Target: V-type ATP synthase subunit F, from Acholeplasmataceae (possibly one domain of it): MKKHDLVAIGHNENVYVFNAIGIESLIASKEELINIINEKVELGAKIFFISQKFSEEVNEIRKTFDSSYPILLMLAMDEDELSVGVKDLAQNVEKATGIKLF

Starting nanobody, numbered sequentially along the chain: EVQLVESGGGLVQAGGFLRLSCELRGSTIGLYGFAWFRQAPGKEREFVAGMGFKTYYAEFVKGRFTISRDNAKSTVYLQMSSLKPEDTAIYFCARAKYVPGDDFSDNVDYWGRGTQVTVSS

A model of the two together, with the target as the first chain:
Amino acid sequence: MKKHDLVAIGHNENVYVFNAIGIESLIASKEELINIINEKVELGAKIFFISQKFSEEVNEIRKTFDSSYPILLMLAMDEDELSVGVKDLAQNVEKATGIKLF
Amino acid sequence: EVQLVESGGGLVQAGGFLRLSCELRGSTIGLYGFAWFRQAPGKEREFVAGMGFKTYYAEFVKGRFTISRDNAKSTVYLQMSSLKPEDTAIYFCARAKYVPGDDFSDNVDYWGRGTQVTVSS
Repeated sequence: MKKHDLVAIGHNENVYVFNAIGIESLIASKEELINIINEKVELGAKIFFISQKFSEEVNEIRKTFDSSYPILLMLAMDEDELSVGVKDLAQNVEKATGIKLF
Repeated sequence: EVQLVESGGGLVQAGGFLRLSCELRGSTIGLYGFAWFRQAPGKEREFVAGMGFKTYYAEFVKGRFTISRDNAKSTVYLQMSSLKPEDTAIYFCARAKYVPGDDFSDNVDYWGRGTQVTVSS
């Protein structure tokens, strides 16, 4: 799985910890979320790490659209665990997706 | 290059049915909205049916048409039944950026070339 297949979308600058493991990271509003996902899918993204702040939006997407792609994984981005080292973040991503980053 | 390719049009008798297909090429079907529009000679293009989080139908449809999608085939359908001569038009598939409501016309980013539907009396 190429690193361009992975995108992180957050509600604040904490999302930028994903840059440390080579994942493109963006801040979005609730109104922007779906259009950003679509734009990144057009550029090859397949898996998204999305702030739990967007849980309502993600749940509506899952109810409405086929969940085959894109894959939307919610993560807490206000918790101290995201401020932990890059290796711990990469391990959590691997556990959630099966994708090894390092 | 994103393309919308309509098919399934043709000549049909009044009271008949057709299923129009719209294949999306060059993109995944994603989380986009999709809509069908139609244009009769000398008239403006008009909304027929759309799907985003909900499905929407023009009032003239009156339950005769059903929009649906098959994400595995990257295809959107318009099942048309109880066809009338006034349904004669070129039918266009459209992809729309996400909208929270039913205002598909302002949010179309790609149009198909259209498929002709002709309903004879």

The structures and the changes in binding described here are what a computational model predicts; none of them has been measured.

## Variant 1: positions 26, 31 and 95

The starting design is the first to beat. Three swaps are made together: G to L at position 26 and L to R at position 31, both in CDR1, and R to H at position 95 in CDR3. Does the variant improve on it?

Prediction: It is far inferior by the score, so the starting design stands. In that design, L31 packs against the target's I34, I37, I61 and F65, its backbone hydrogen-bonds to N38, and R95 forms a salt bridge with E42. G26 has no steady contact. With the swaps, the model settles on no trustworthy binding arrangement. A charged arginine probably suits the nonpolar surface around position 31 badly, but the three effects cannot be separated.

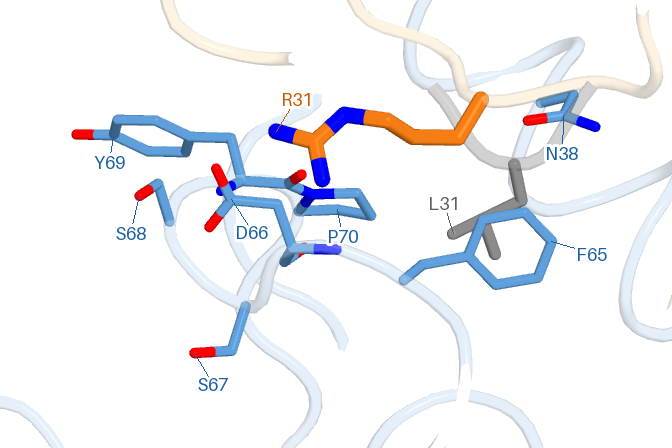
L to R at position 31, old side chain gray and new one orange, laid onto the earlier design's pose, with target residues including N38, F65 and P70 in blue. These views use one predicted model apiece and draw its polar contacts as dashes; the text goes by what most predictions agree on, which may be fewer bonds.

## Variant 2: positions 32, 52 and 103

Now Y to F at position 32 in CDR1, G to D at position 52 in CDR2, and D to P at position 103 in CDR3. What does the trio do?

Prediction: Predicted affinity is higher, and all three swaps are carried forward. Y32 packs on the target's N38 and hydrogen-bonds to E42; F32 gives up that hydrogen bond but packs on both residues. Position 52 only grazes T64 and F65 before and after, and position 103 has no steady contact either way. The contacts do not show which swap helps, or why.

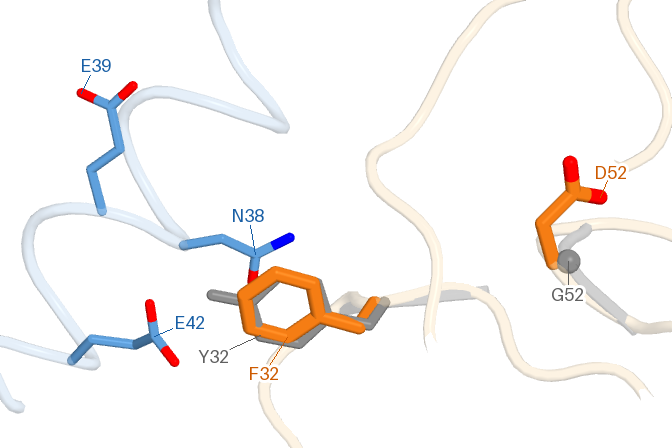
Y to F at position 32 and G to D at position 52, with the target's N38, E39 and E42.

## Variant 3: positions 31, 32 and 95

To the best design so far, add L to Q at position 31, F to L at position 32 and R to K at position 95. Is this mix of milder changes tolerated?

Prediction: The combination is predicted to be strongly deleterious, and is dropped. L31 packs on the target's I34, I37, I61, F65 and P70, F32 on N38 and E42, and R95 pairs with E42. None of these contacts can be relied on in the variant, whose placement on the target is uncertain. Polar glutamine is likely a poor match for the nonpolar residues around position 31. Lysine keeps the positive charge at 95, so its part in the loss is unclear.

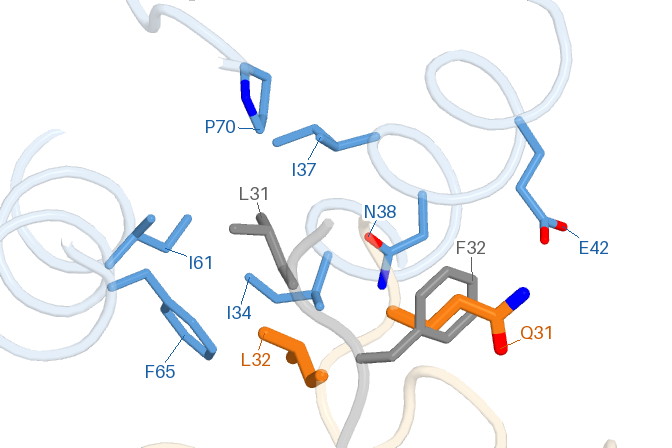
L to Q at position 31 and F to L at position 32, laid onto the earlier design's pose, with target residues including I34, I37, N38 and E42.

## Variant 4: positions 30 and 32

Two CDR1 neighbours change: G to S at position 30 and F to R at position 32. The target's surface has acidic residues, so could an arginine help here?

Prediction: The variant is inferior by the score, and the best design so far is unchanged. G30 only brushes N38 and F65, while F32 packs on N38 and E42. The model finds no dependable pose for the replacement. Arginine's charge is opposite to E42's, yet that does not rescue the variant; losing the aromatic ring may matter more. Serine's share is unknown.

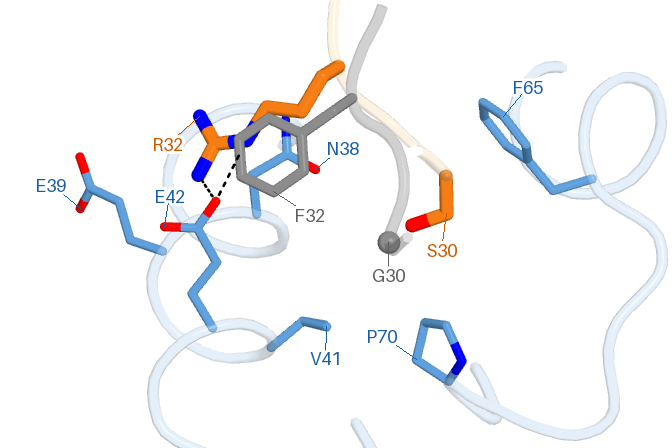
F to R at position 32 and G to S at position 30, with target residues including N38, E39, V41 and E42.

## Variant 5: positions 32, 56 and 101

F returns to Y at position 32, alongside Y to K at position 56 in CDR2 and G to P at position 101 in CDR3. How does this set fare?

Prediction: Predicted affinity is much lower, and the swaps are discarded. F32 packs on the target's N38 and E42, whereas neither Y56 nor G101 has a steady contact to lose. Even so, the modelled binding arrangement is no longer credible. Since the starting design carries Y32, the other two swaps may contribute, perhaps through proline's rigidity, but the contacts do not settle it.

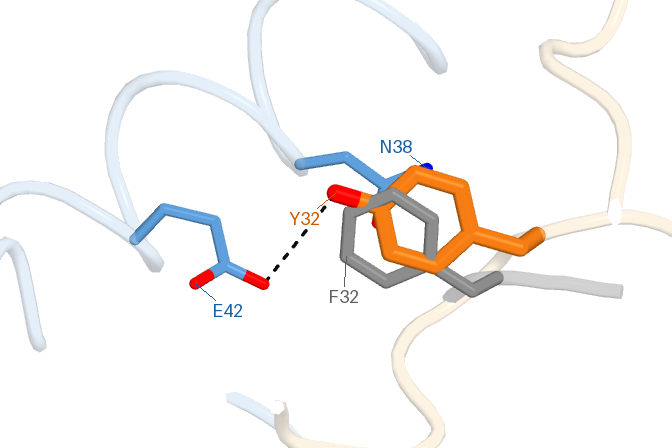
F to Y at position 32, with the target's N38 and E42.

## Variant 6: position 98

A single swap in CDR3: Y to V at position 98. Can a small aliphatic side chain stand in for tyrosine?

Prediction: The swap is predicted to be strongly deleterious, and Y98 stays. Y98 packs on the target's I34, and its backbone hydrogen-bonds to N35. With valine, the model cannot place the nanobody with any confidence. Because this is the only change, the loss belongs to it. Valine is smaller and has no ring, so it probably covers I34 less well.

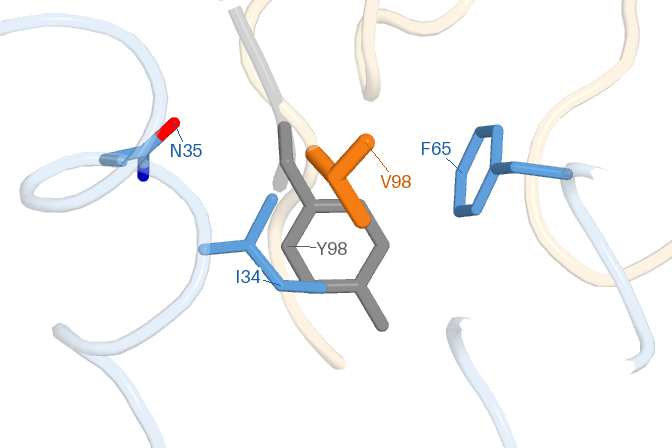
Y to V at position 98, with the target's I34, N35 and F65.

## Variant 7: position 53

Another single swap, this time in CDR2: F to L at position 53. Is the aromatic ring needed here?

Prediction: The variant is superior by the score, and L53 joins the best design so far. Both side chains pack on the same target residues, I34, E60, I61, T64 and F65, so the contact list does not explain the gain. Leucine, smaller but still nonpolar, may simply fit this site better.

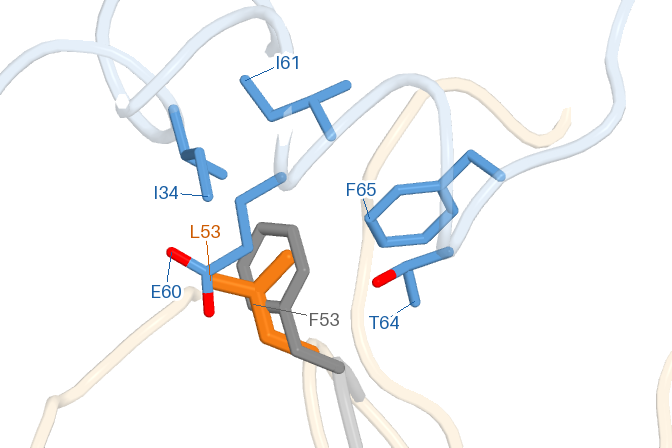
F to L at position 53, with the target's I34, E60, I61, T64 and F65.

## Variant 8: positions 31, 53 and 98

Three positions change at once: L to V at position 31, L to I at position 53 and Y to P at position 98. The first two remain aliphatic. Is that enough?

Prediction: No; the variant is far inferior by the score and is set aside. L31 covers I34, I37, I61, F65 and P70, L53 covers I34, E60, I61, T64 and F65, and Y98 packs on I34, with backbone hydrogen bonds from 31 to N38 and from 98 to N35. No believable pose replaces them. Loss of the aromatic ring at 98 is a likely contributor, given the result with valine there, but the effects of V31 and I53 stay hidden.

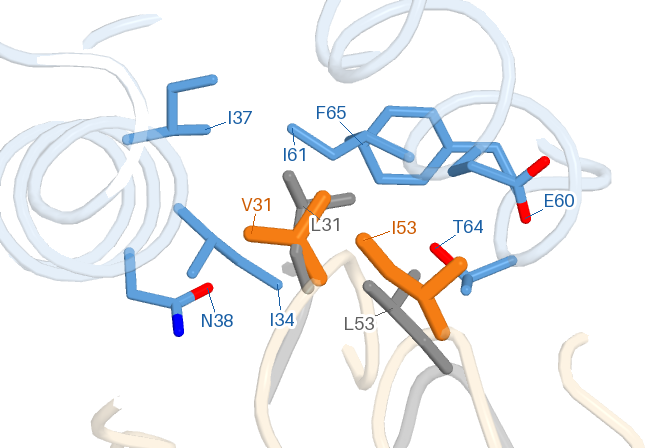
L to V at position 31 and L to I at position 53, with target residues including I34, I37, N38 and I61.

## Variant 9: position 32

F to R at position 32 comes back, now without a serine at position 30. What does arginine do by itself?

Prediction: Alone, it is predicted to be strongly deleterious, and F32 is retained. The packing of F32 on the target's N38 and E42 gives way to an arrangement the model does not trust. The likely reading is that the nonpolar ring is worth more here than a positive charge near E42.

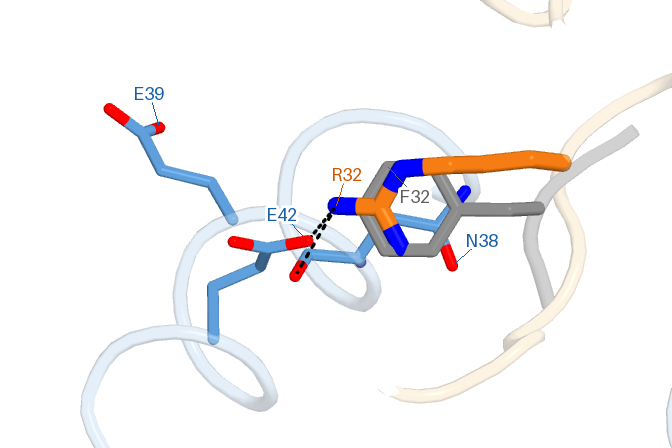
F to R at position 32, with the target's N38, E39 and E42.

## Variant 10: positions 30, 32 and 95

This set joins G to S at position 30, F to L at position 32 and R to N at position 95. Does the best design so far absorb it?

Prediction: Predicted affinity falls sharply, and none of the three is kept. G30 lightly touches the target's N38, V41, F65 and P70, F32 packs on N38 and E42, and R95 forms its salt bridge with E42. The new pose is too uncertain to read. Asparagine is uncharged and cannot maintain a salt bridge, which may be part of the cost, though no swap is isolated.

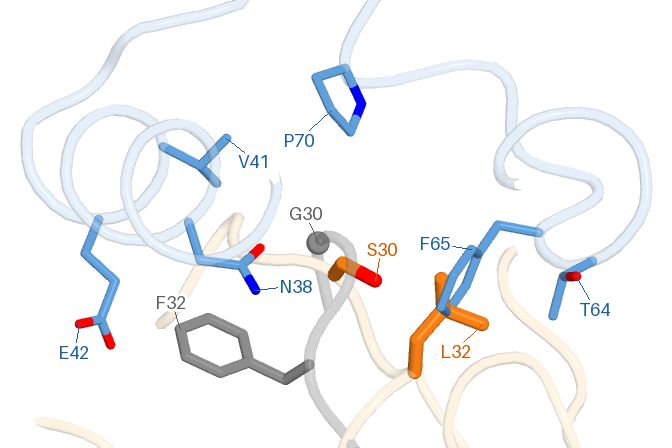
G to S at position 30 and F to L at position 32, laid onto the earlier design's pose, with target residues including N38, V41, E42 and F65.

## Variant 11: positions 28 and 31

Two CDR1 swaps: T to S at position 28 and L to F at position 31. Is there room for a larger side chain at 31?

Prediction: The pair is predicted to be beneficial, and both swaps are carried forward. F31 keeps leucine's packing on I34, I37, I61, F65 and P70, adds L72, and retains the backbone hydrogen bond to N38. Position 28 makes only a slight contact with V41 before and after. The larger nonpolar ring probably covers more of the target's nonpolar surface, although serine's contribution is not separately tested.

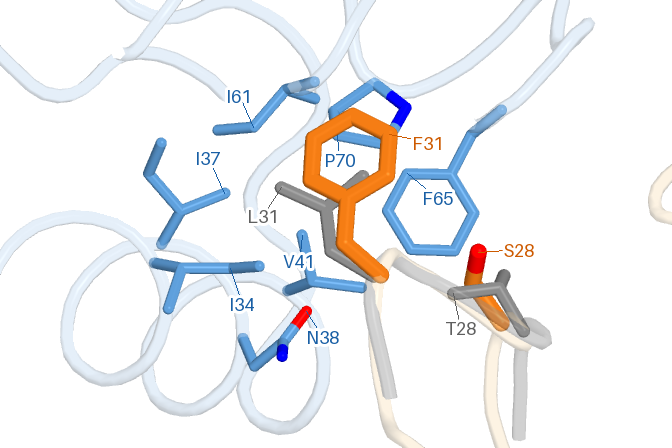
L to F at position 31 and T to S at position 28, with target residues including I34, I37, N38 and I61.

## Variant 12: position 98

One CDR3 swap: Y to K at position 98. Lysine is long but charged. Does length suffice?

Prediction: The variant is inferior by the score, and Y98 remains. Tyrosine's packing on the target's I34 and the backbone hydrogen bond to N35 disappear, leaving K98 with a faint contact to N35. Elsewhere, the side chain of the binder's N71 gains a hydrogen bond to the backbone of F65, which evidently does not compensate in the model. Lysine's charged end is probably a poor substitute for a ring beside I34.

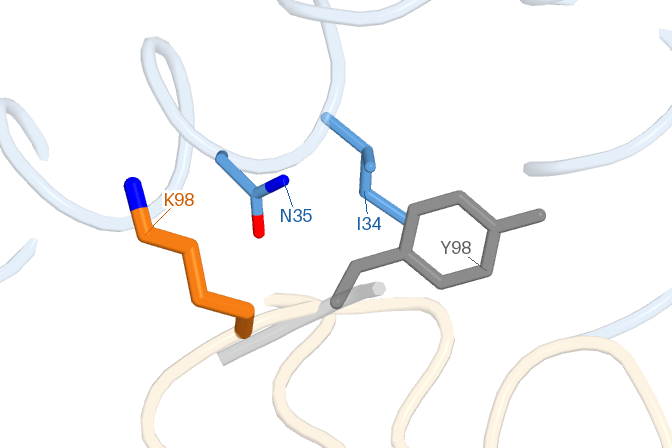
Y to K at position 98, with the target's I34 and N35.

## Variant 13: positions 52, 53 and 98

Three conservative-looking swaps: D to E at position 52, L to V at position 53 and Y to F at position 98. Do small steps add up to a small effect?

Prediction: They do not; the set is predicted to be strongly deleterious and is rejected. D52 barely meets T64 and F65, but L53 packs on I34, E60, I61, T64 and F65, and Y98 on I34 with its backbone bonded to N35. The variant yields no reliable pose. Valine's shorter side chain may cover less at 53, but F98 keeps the ring, and the contacts cannot assign the loss.

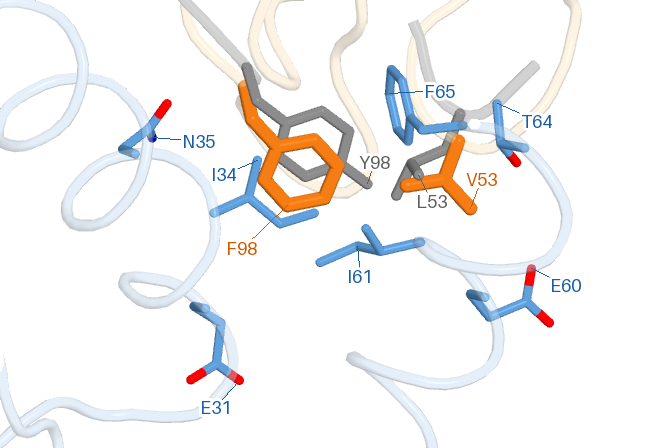
L to V at position 53 and Y to F at position 98, with target residues including I34, N35, E60 and I61.

## Variant 14: position 30

A single swap in CDR1: G to H at position 30. Glycine has no side chain to offer, so is histidine an easy gain?

Prediction: Predicted affinity is much lower, and G30 stays. Yet the contacts grow: glycine's light touches on N38, V41 and P70 become packing on V41, Y69 and P70, plus a side-chain hydrogen bond to the backbone of Y69. Meanwhile the binder's N71 loses its packing on S67. That small loss hardly accounts for so large a drop; histidine's bulk may impose a cost that the contacts do not show.

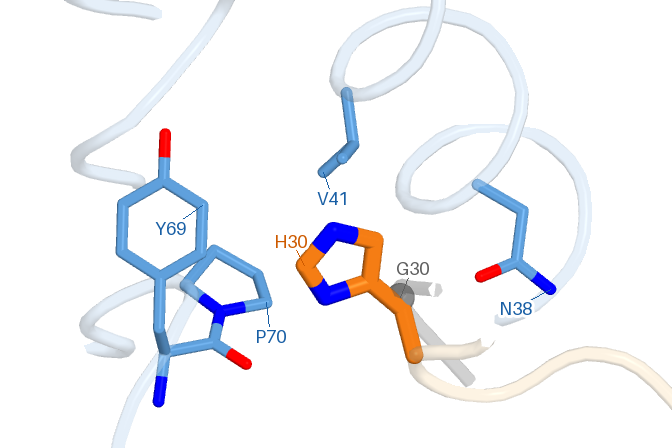
G to H at position 30, with the target's N38, V41, Y69 and P70.

## Variant 15: position 32

F to L at position 32 is now tried alone. Is any nonpolar side chain good enough?

Prediction: The swap is predicted to be deleterious, and F32 is kept. Here the pose can be read: L32 still packs on the target's N38 but no longer on E42. Leucine is nonpolar but lacks the flat aromatic ring, which probably accounts for the reduced contact.

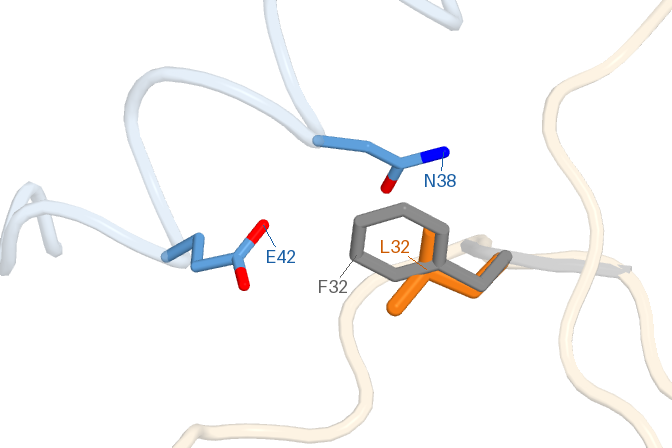
F to L at position 32, with the target's N38 and E42.

## Variant 16: positions 31, 32 and 110

F to R at position 31 and F to G at position 32 remove two CDR1 rings, while Y to L at position 110 alters CDR3. What remains of the binding?

Prediction: The variant is far inferior by the score, and the best design so far holds. F31 packs on I34, I37, I61, F65, P70 and L72 and bonds through its backbone to N38; F32 packs on N38 and E42; Y110 only grazes E42. The model offers no convincing pose afterwards. Losing nonpolar cover at 31 and 32 is a likely cause, but the shares are unresolved.

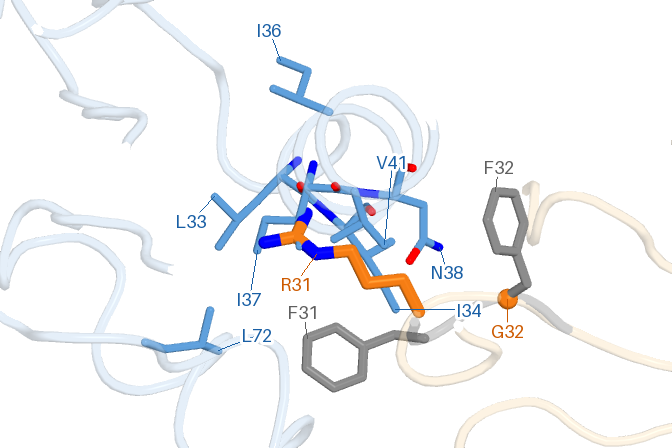
F to R at position 31 and F to G at position 32, laid onto the earlier design's pose, with target residues including I34, I37, N38 and L72.

## Variant 17: position 53

Finally for CDR2, L to D at position 53, alone. Can this site take an acid?

Prediction: It is predicted to be strongly deleterious, and L53 stays. Leucine's packing on I34, E60, I61, T64 and F65 is replaced by no pose worth trusting. A negative charge is likely unwelcome among these nonpolar residues and close to the acidic E60.

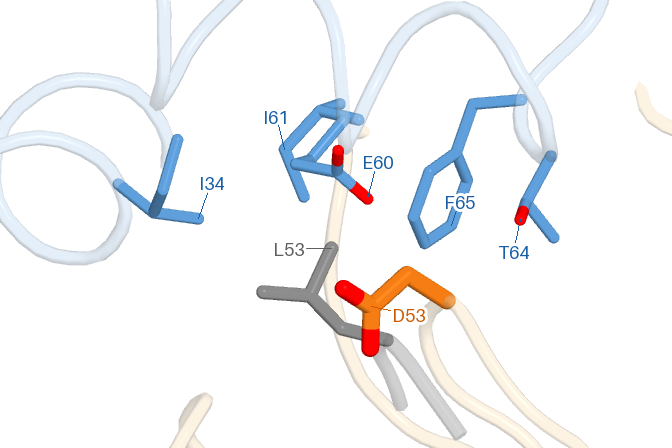
L to D at position 53, with the target's I34, E60, I61, T64 and F65.

## The best design overall

The best design is the one reached with S28 and F31, which also carries F32, D52, L53 and P103. Its predicted affinity is far higher than the starting design's, and the model is moderately confident in its interface.

Final sequence: EVQLVESGGGLVQAGGFLRLSCELRGSSIGFFGFAWFRQAPGKEREFVAGMDLKTYYAEFVKGRFTISRDNAKSTVYLQMSSLKPEDTAIYFCARAKYVPGDPFSDNVDYWGRGTQVTVSS

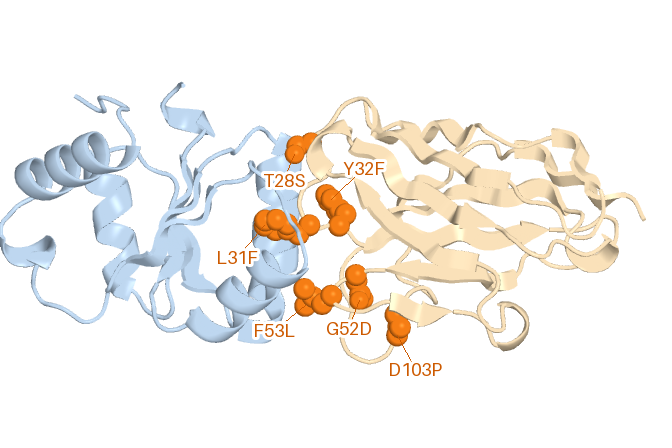
The whole final complex, target pale blue and binder pale orange, with the side chains that differ from the start shown as orange spheres.

## What this target wants from a binder

The predictions favor a nonpolar core facing the target's I34, I37, I61, F65, P70 and L72. Position 31 calls for a large nonpolar side chain: phenylalanine arrives in a winning pair, while arginine, glutamine and valine appear only in losing combinations. Position 53 favors leucine over phenylalanine and clearly rejects aspartate; isoleucine and valine are untested alone.

Position 32, beside N38 and E42, favors phenylalanine. Leucine and arginine each lose there alone, while tyrosine serves in the starting design and remains unresolved. Position 98 favors tyrosine against I34 and N35, with valine and lysine both worse alone; phenylalanine and proline fail only in company.

At position 95, keeping the arginine that pairs with E42 is the safer choice, although histidine, lysine and asparagine were never isolated. The framework residues R69, which packs on F65, and N71, which packs on S67, support the edge and were not varied.

What to avoid is charge in the nonpolar core, and bulk at position 30, where histidine adds contacts and still loses heavily. More contacts do not guarantee a better predicted binder.